# Designing a minibinder against an SLT domain protein

A lysine on a short strand places a positive charge beside hydrophobic side chains, serines and exposed backbone at this site. The target is a transglycosylase SLT domain-containing protein from Candidatus Saccharibacteria bacterium, and the binder has 63 residues. All structures and binding outcomes here are computed predictions, not measurements.

Target sequence: MIAMPLDMPVDVPVAQCIEIAANEFKVPEEILWAIRIVEGGRRGLVKKNKDGSIDVGVMQINSVHFKEFSGKYSVKPSWLVWNNCISVRAGAYRLSKEMARAKTFWRGVGSYHSRTPSLNRRYVEKIKATLVQHGRSARSLAKYAEQRFEDTMKVSYQPTL

Starting binder: MFTDKEAKKLIKKLKKKMSPKQRKKYDKNVKKFGFDPLVALIYAQDILGVDYDEKTLRKILKE

In silico complex, binder last:
Amino acid sequence: MIAMPLDMPVDVPVAQCIEIAANEFKVPEEILWAIRIVEGGRRGLVKKNKDGSIDVGVMQINSVHFKEFSGKYSVKPSWLVWNNCISVRAGAYRLSKEMARAKTFWRGVGSYHSRTPSLNRRYVEKIKATLVQHGRSARSLAKYAEQRFEDTMKVSYQPTL
Amino acid sequence: MFTDKEAKKLIKKLKKKMSPKQRKKYDKNVKKFGFDPLVALIYAQDILGVDYDEKTLRKILKE
């Protein structure tokens, strides 16, 4: 446990964070779980991208979003790297936002990765494959296909969970 | 683990090891993305192509 920030809010295990964040942001728990697996994210992970941006933490939050989280929600970039629940809630927030704007459920899911049609479709294929591999069917997600998602960032983004 | 103050000190030391091209890229992206000191320290090591452990960073901090 070498590089954790000393001012980081109290944290809990990833599975608990996913359940809570899914309920909080009204996004499918199964999708958040699958995103984590497809992204290969973990506490403390920093991956560099070719354009100089970085993807960080459990949900691989891209650094293009850092100023929004720090400016609007007082969330430090280092917390997105090291705090399970902050990373998962940030991912759930982003997923909620993309689902609210997308024409279809699966385009919303794919937009977590990219709005570019080919990249979006490939990401969705990975998500669906992950769900199948772990005994989770797209049928359990049918209830979301007709929902109108809203941008549901909670008033307090602080890790009070 | 490092405080924000310690991270800033380390960054100053690591930036001295950067080429002008590396330093320009570093400063641009730190400003563009709004890295806090700890993430900026991780990024400085990435720019230099080093992966120092905490023991080594503590030694650098004392220099």
């Amino acid at each position: 446990m070498i590089a954790m920030p000393l001012d980081m809010p109290v944290d809990v295990p990833v599975a608990q964070c996913i359940e809570i964040a899914a309920n909080e942001f009204k996004v499918p728990e199964e999708i958040l779980w699958a995103i984590r697996i497809v992204e290969g994210g973990r506490r403390g992970l920093v991956k560099k991208n070719k354009d100089g941006s970085i993807d960080v933490g459990v949900m691989q939050i891209n650094s293009v979003h850092f100023k929004e989280f720090s400016g609007k929600y007082s969330v430090k970039p280092s917390w997105l790297v090291w705090n399970n629940c902050i990373s998962v809630r940030a991912g759930a927030y982003r997923l909620s936002k993309e689902m609210a704007r997308a024409k279809t459920f699966w385009r919303g899911v794919g937009s977590y990765h990219s709005r570019t049609p080919s990249l979006n479709r490939r990401y969705v294929e990975k998500i669906k494959a992950t769900l199948v591999q772990h005994g989770r069917s797209a049928r359990s997600l049918a209830k979301y296909a007709e929902q109108r998602f809203e941008d549901t960032m909670k008033v307090s983004y602080q890790p009070t969970l | 683990m490092f405080t924000d103050k310690e991270a800033k000190k380390l960054i100053k030391k690591l930036k001295k090891k950067m080429s002008p091209k590396q330093r320009k890229k570093y400063d641009k992206n730190v400003k563009k993305f709004g890295f806090d000191p700890l993430v900026a320290l991780i990024y400085a090591q990435d720019i230099l192509g080093v992966d120092y452990d905490e023991k080594t960073l503590r030694k650098i901090l004392k220099e």

That lysine is target K48. Each design makes replacements in the binder and is compared with the parent sequence, the best one so far.

## The turn after helix 2 and its flanks

Binder G34, in the loop after helix 2, grazes target K67 and P77, while E54 in helix 4 has no steady contact. What do G34P and E54M do?

Result: The design ranks far worse, with no reliable pose. Proline may forbid a turn that glycine allows, though the replacements are not tested separately.

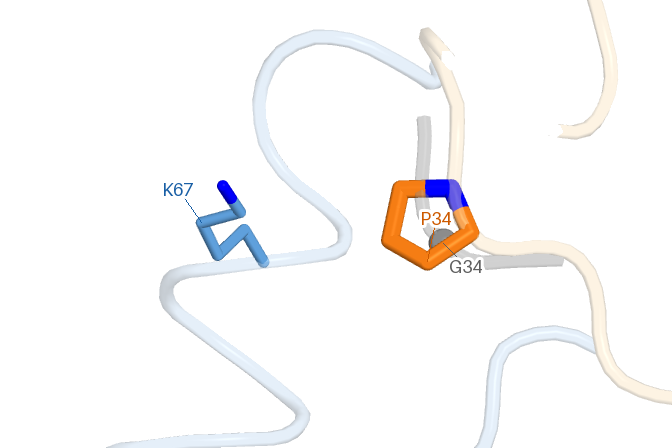
G34P near target K67, with the old side chain gray, the new orange and target residues blue. Here and below, any dashes link polar atoms that lie close in one sampled model; some don't hold up in repeat predictions, and the text doesn't count them.

Binder N29 in helix 2 brushes target G52, and L38 in helix 3 rests on target P5 and S78. How do N29E and L38Y fare?

Result: They come out far behind in the prediction, without a settled pose. Tyrosine may be too large here, or the added charge may be unwelcome.

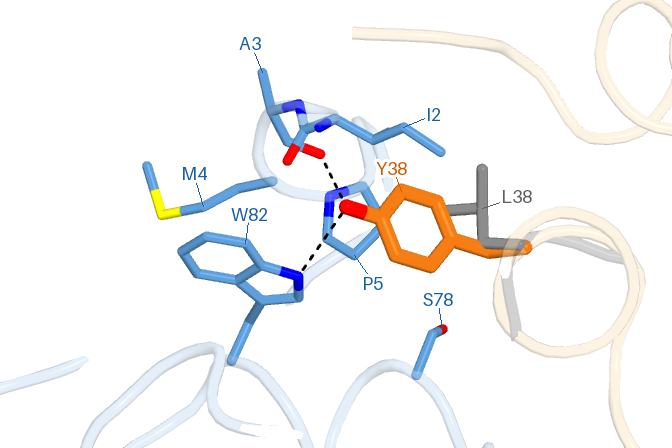
L38Y among target A3, P5, S78 and W82.

Binder K25 in helix 2 lies near the like charge of target K48. What follows from K25M with G34D, at the glycine skimming target K67 and P77?

Result: This design ranks far worse and cannot be placed confidently. Methionine should ease repulsion, so suspicion falls, without proof, on losing glycine's flexibility.

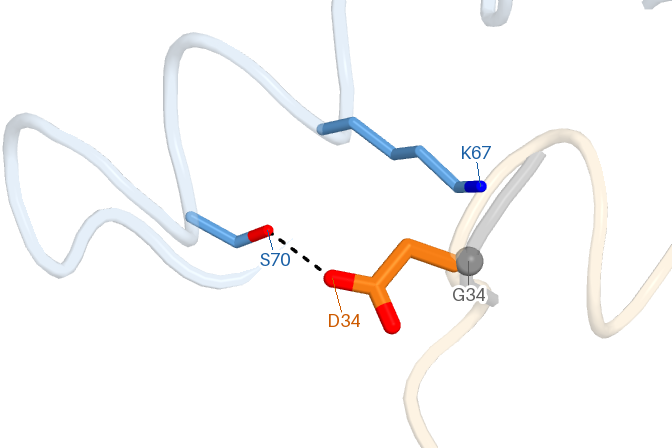
G34D beside target K67 and S70.

Binder K32 in helix 2 hydrogen-bonds through its backbone to target K67, while binder E54 lacks a steady partner. What about K32W with E54I?

Result: The pair falls far behind in the prediction. The backbone bond survives and binder I54 gains contact with target A3, so the contacts leave the drop unexplained.

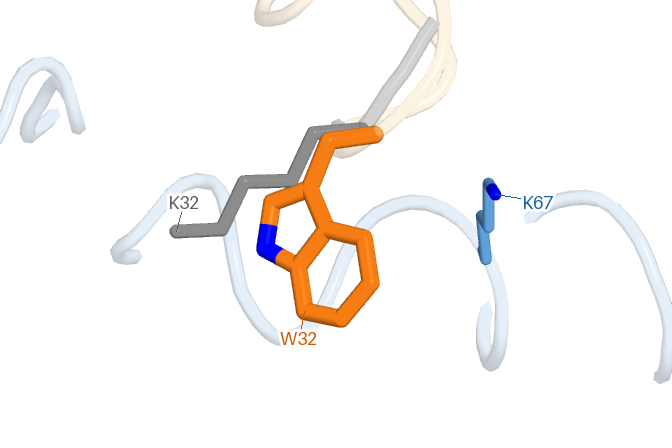
K32W beside target K67.

## The faces of helices 2 and 3

Binder F33 in helix 2 lies against target G52, S53, S63 and V64. Binder D46 in helix 3 touches target K48 and forms a salt bridge with it. How do F33V and D46L rank?

Result: Far worse, and the pose is uncertain. Valine probably cannot cover the ring's patch, but the charge pair is removed too.

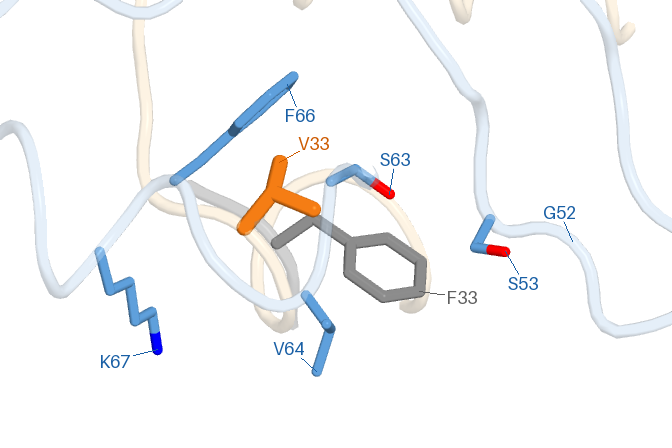
F33V facing target G52, S53, S63 and V64.

Binder L38 sits on target P5 and S78. What does L38Q do alone?

Result: It comes out far behind in the prediction. Glutamine touches the same residues, but the pose shifts, suggesting that a flexible amide seats less well against proline.

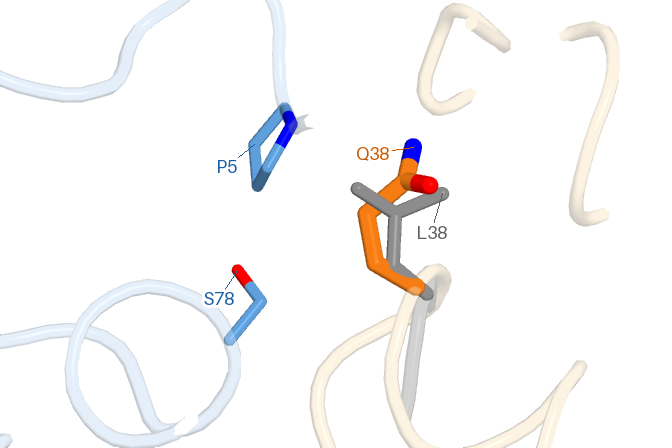
L38Q against target P5 and S78.

Binder K32 offers its backbone to target K67. What happens with K32P?

Result: The design ranks far worse, with no dependable pose. Proline lacks an amide hydrogen and likely distorts the helix end that presents this bond.

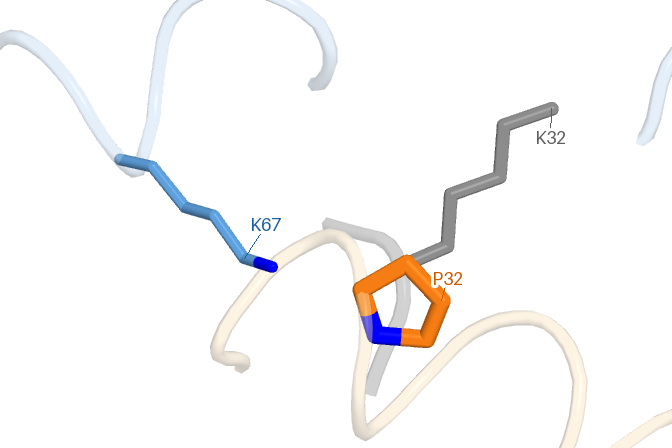
K32P near target K67, with the variant laid onto the earlier pose.

With binder K32 bonded to target K67 and binder E54 making no lasting contact, how does K32W fare alongside E54Y?

Result: The prediction puts it far behind. The backbone bond remains, and the tyrosine finds no steady partner. Both K32W designs also remove binder E54, so neither position can be singled out.

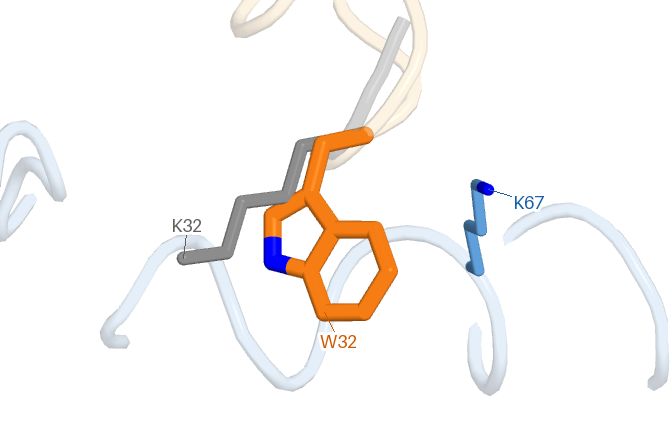
K32W next to target K67.

Binder F33 covers target G52, S53, S63 and V64, and binder L38 meets target P5 and S78. What do F33Y and L38H do?

Result: The design ranks better and becomes the parent sequence. Y33 keeps the ring's contacts and H38 adds target A3, while binder M1 loses A3 and binder F35 loses target S63. Modest rings with polar atoms may suit these partly polar surfaces, but neither replacement can be credited alone.

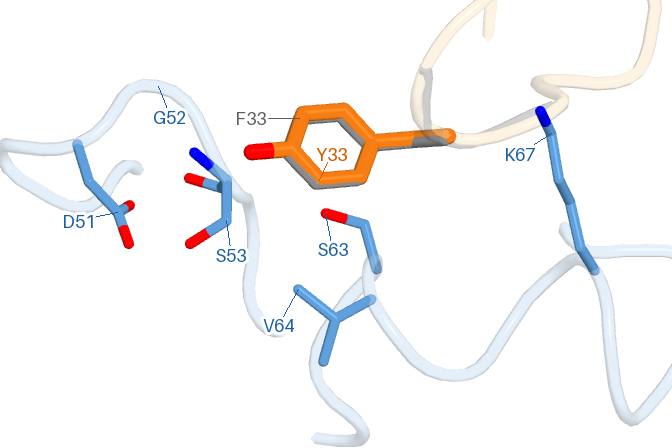
F33Y against target G52, S53, S63 and V64.

Binder K31 in helix 2 makes a backbone hydrogen bond to target K67, and loop residue F35 nestles against target I54 and F66. What follows from K31Y and F35N?

Result: They rank far worse, leaving no trustworthy pose. Putting a small polar amide against a hydrophobic patch is the likelier cause.

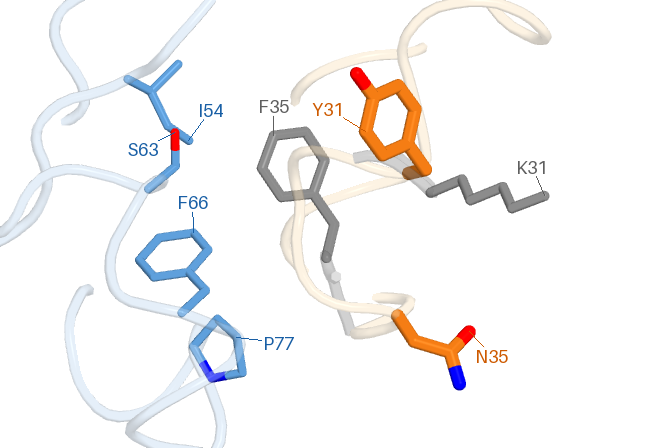
F35N, made with K31Y, near target I54, S63, F66 and P77.

## Charged contacts and the aromatic cluster

Binder D4 in helix 1 forms a salt bridge with target K76 and lies near the like charge of target D7. How does D4N fare?

Result: It lands far behind in the prediction. Asparagine only grazes both residues, and binder K25 moves near target K48. The lost bridge and this repulsion may both contribute.

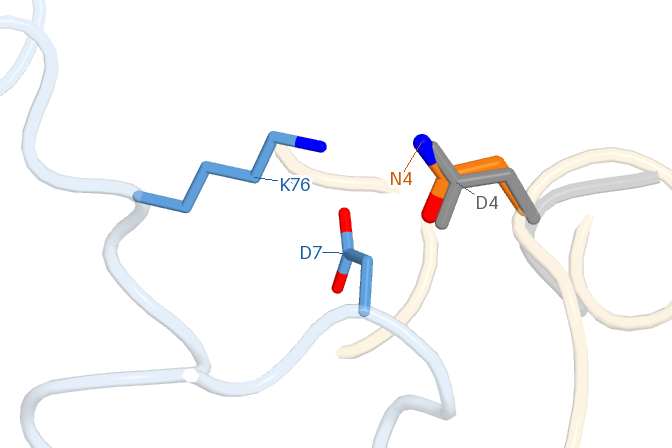
D4N near target D7 and K76.

Binder F35 rests on target I54 and F66. What does F35W do?

Result: The design ranks far worse and has no convincing pose. Tryptophan is still aromatic, so its bulk is the probable obstacle.

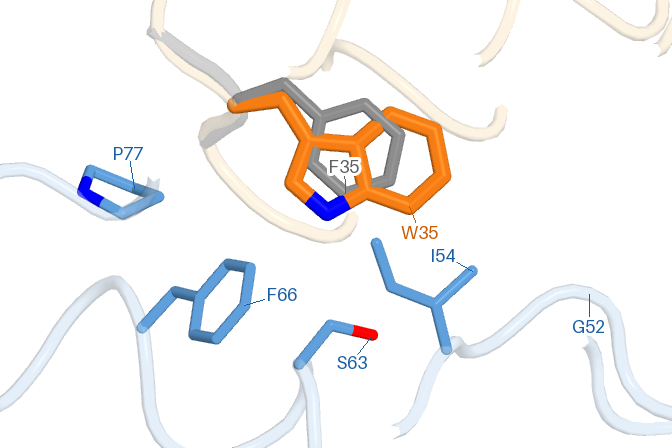
F35W among target G52, I54, S63, F66 and P77.

Binder D46 lies against target K48 in a salt bridge. What happens with D46K?

Result: It comes out far ahead in the prediction and becomes the parent sequence, keeping Y33 and H38. Binder K46 lies on target V46 and hydrogen-bonds to its backbone. Binder Y43 now meets target K48 and bonds to the backbone of target G52, and binder F35 regains target S63. Binder D4 loses its bridge to target K76, and binder Y33 leaves G52. Lysine's reach apparently allows a fit along the strands worth more than either salt bridge.

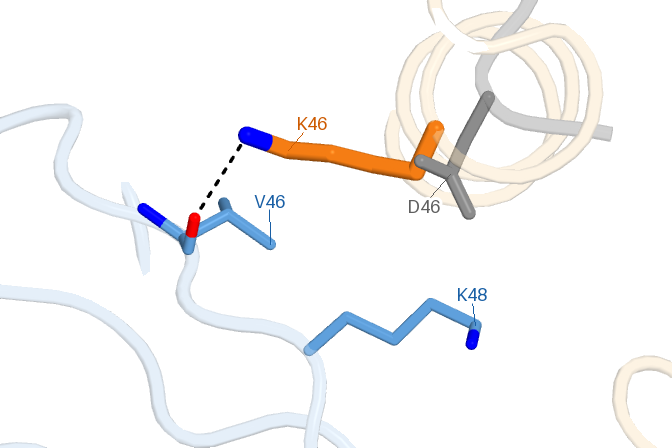
D46K beside target V46 and K48.

Binder Y33 touches target S53, S63 and V64, while binder G34 skims target K67 and P77. How do Y33M and G34N rank?

Result: Worse than the parent sequence. N34 touches K67 and hydrogen-bonds to target S70, but M33 misses V64, and binder K31 loses its backbone bond to K67. The gains seem not to cover the losses.

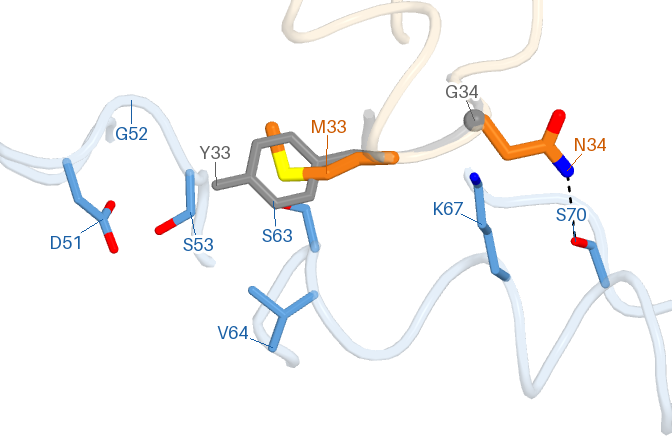
Y33M and G34N near target S53, S63, V64, K67 and S70.

At the same tyrosine, against target S53, S63 and V64, what does Y33W do?

Result: The design drops far behind in the prediction. Tryptophan leaves V64, reaches target I54 and F66, and hydrogen-bonds to S63, while binder F35 loses all three of those partners. The larger ring appears to displace its neighbor.

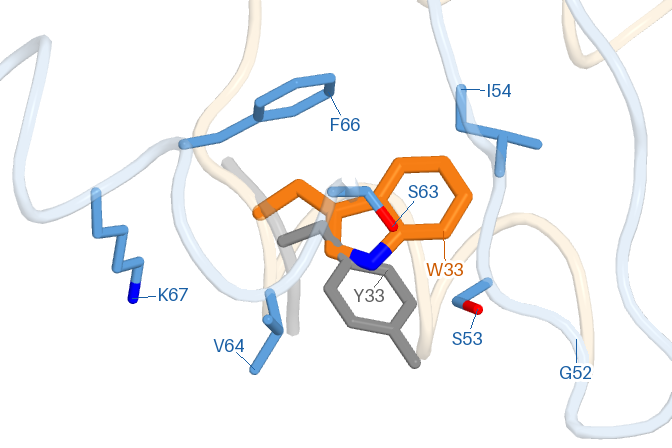
Y33W among target S53, I54, S63, V64 and F66.

## Helix 3 and the loop beyond

Binder Y43 in helix 3 contacts target K48 and I54 and bonds to the backbone of target G52. Binder I47, a turn later, brushes K48. What about Y43L with I47E?

Result: The pair ranks far worse. E47 forms a salt bridge with K48, binder K46 also touches K48, and binder Y33 regains G52, but L43 keeps only I54. The missing ring and hydroxyl probably outweigh those additions.

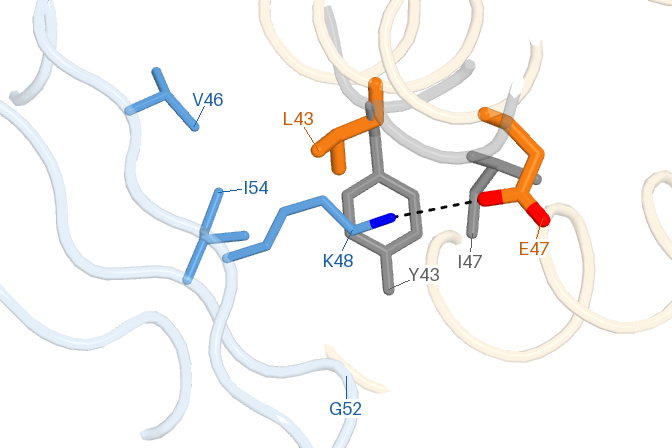
Y43L and I47E near target V46, K48, G52 and I54.

Binder Y33, across from helix 3, covers target S53, S63 and V64. How does Y33K fare?

Result: It ranks far worse, with no secure pose. Lysine offers no flat face and may be repelled by nearby target K67.

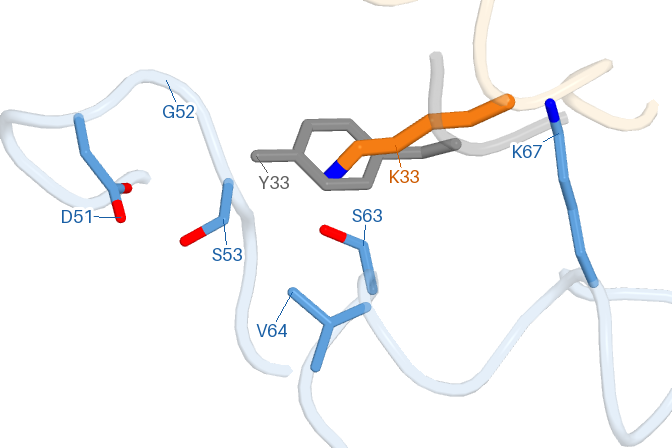
Y33K near target S53, S63, V64 and K67, with the variant laid onto the earlier pose.

Binder D53, in the loop before helix 4, only grazes target I2. What does D53L do?

Result: It finishes far behind in the prediction, and leucine makes no steady contact. The contacts do not explain this, though aspartate might stabilize the start of helix 4.

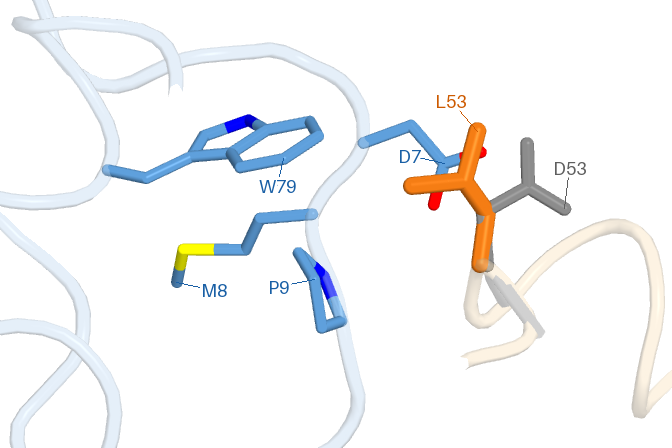
D53L near target D7, M8, P9 and W79, with the old binder laid onto the new pose.

## What this target wants

The best design carries F33Y, L38H and D46K. It ranks far better than the start, with a confidently predicted interface.

Final binder: MFTDKEAKKLIKKLKKKMSPKQRKKYDKNVKKYGFDPHVALIYAQKILGVDYDEKTLRKILKE

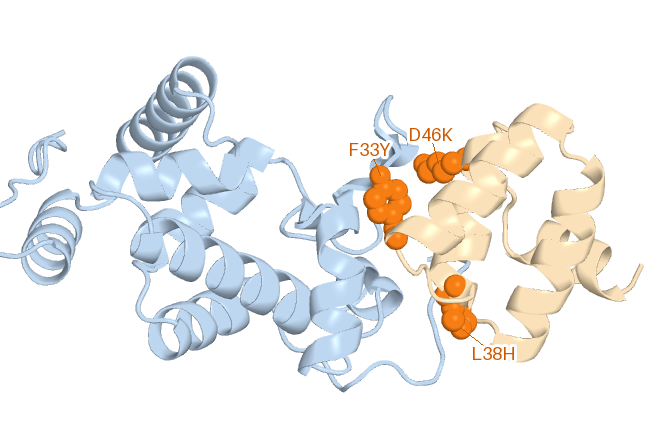
The final complex, with the target pale blue, the binder pale orange and changed side chains as orange spheres.

The predictions favor tyrosine or phenylalanine at binder position 33, over target S53, S63 and V64, and phenylalanine at 35, against target I54 and F66. Along helix 3, they favor histidine at 38 by target A3 and P5 (tested only with Y33), tyrosine at 43 by target K48 and G52, and lysine at 46 reaching the backbone of target V46.

The modelled interface also includes backbone bonds from binder K31 and K32 to target K67, and binder D36 and V39 against target P77 and S78, with D36 hydrogen-bonding to S78. Designs that retain binder D4, G34 and D53 rank better than those replacing them.

The predictions argue against tryptophan at binder positions 33 and 35, proline near the end of helix 2, and giving up the aromatic rings. At target K48, they favor a tyrosine lying against the lysine over the salt bridges tried.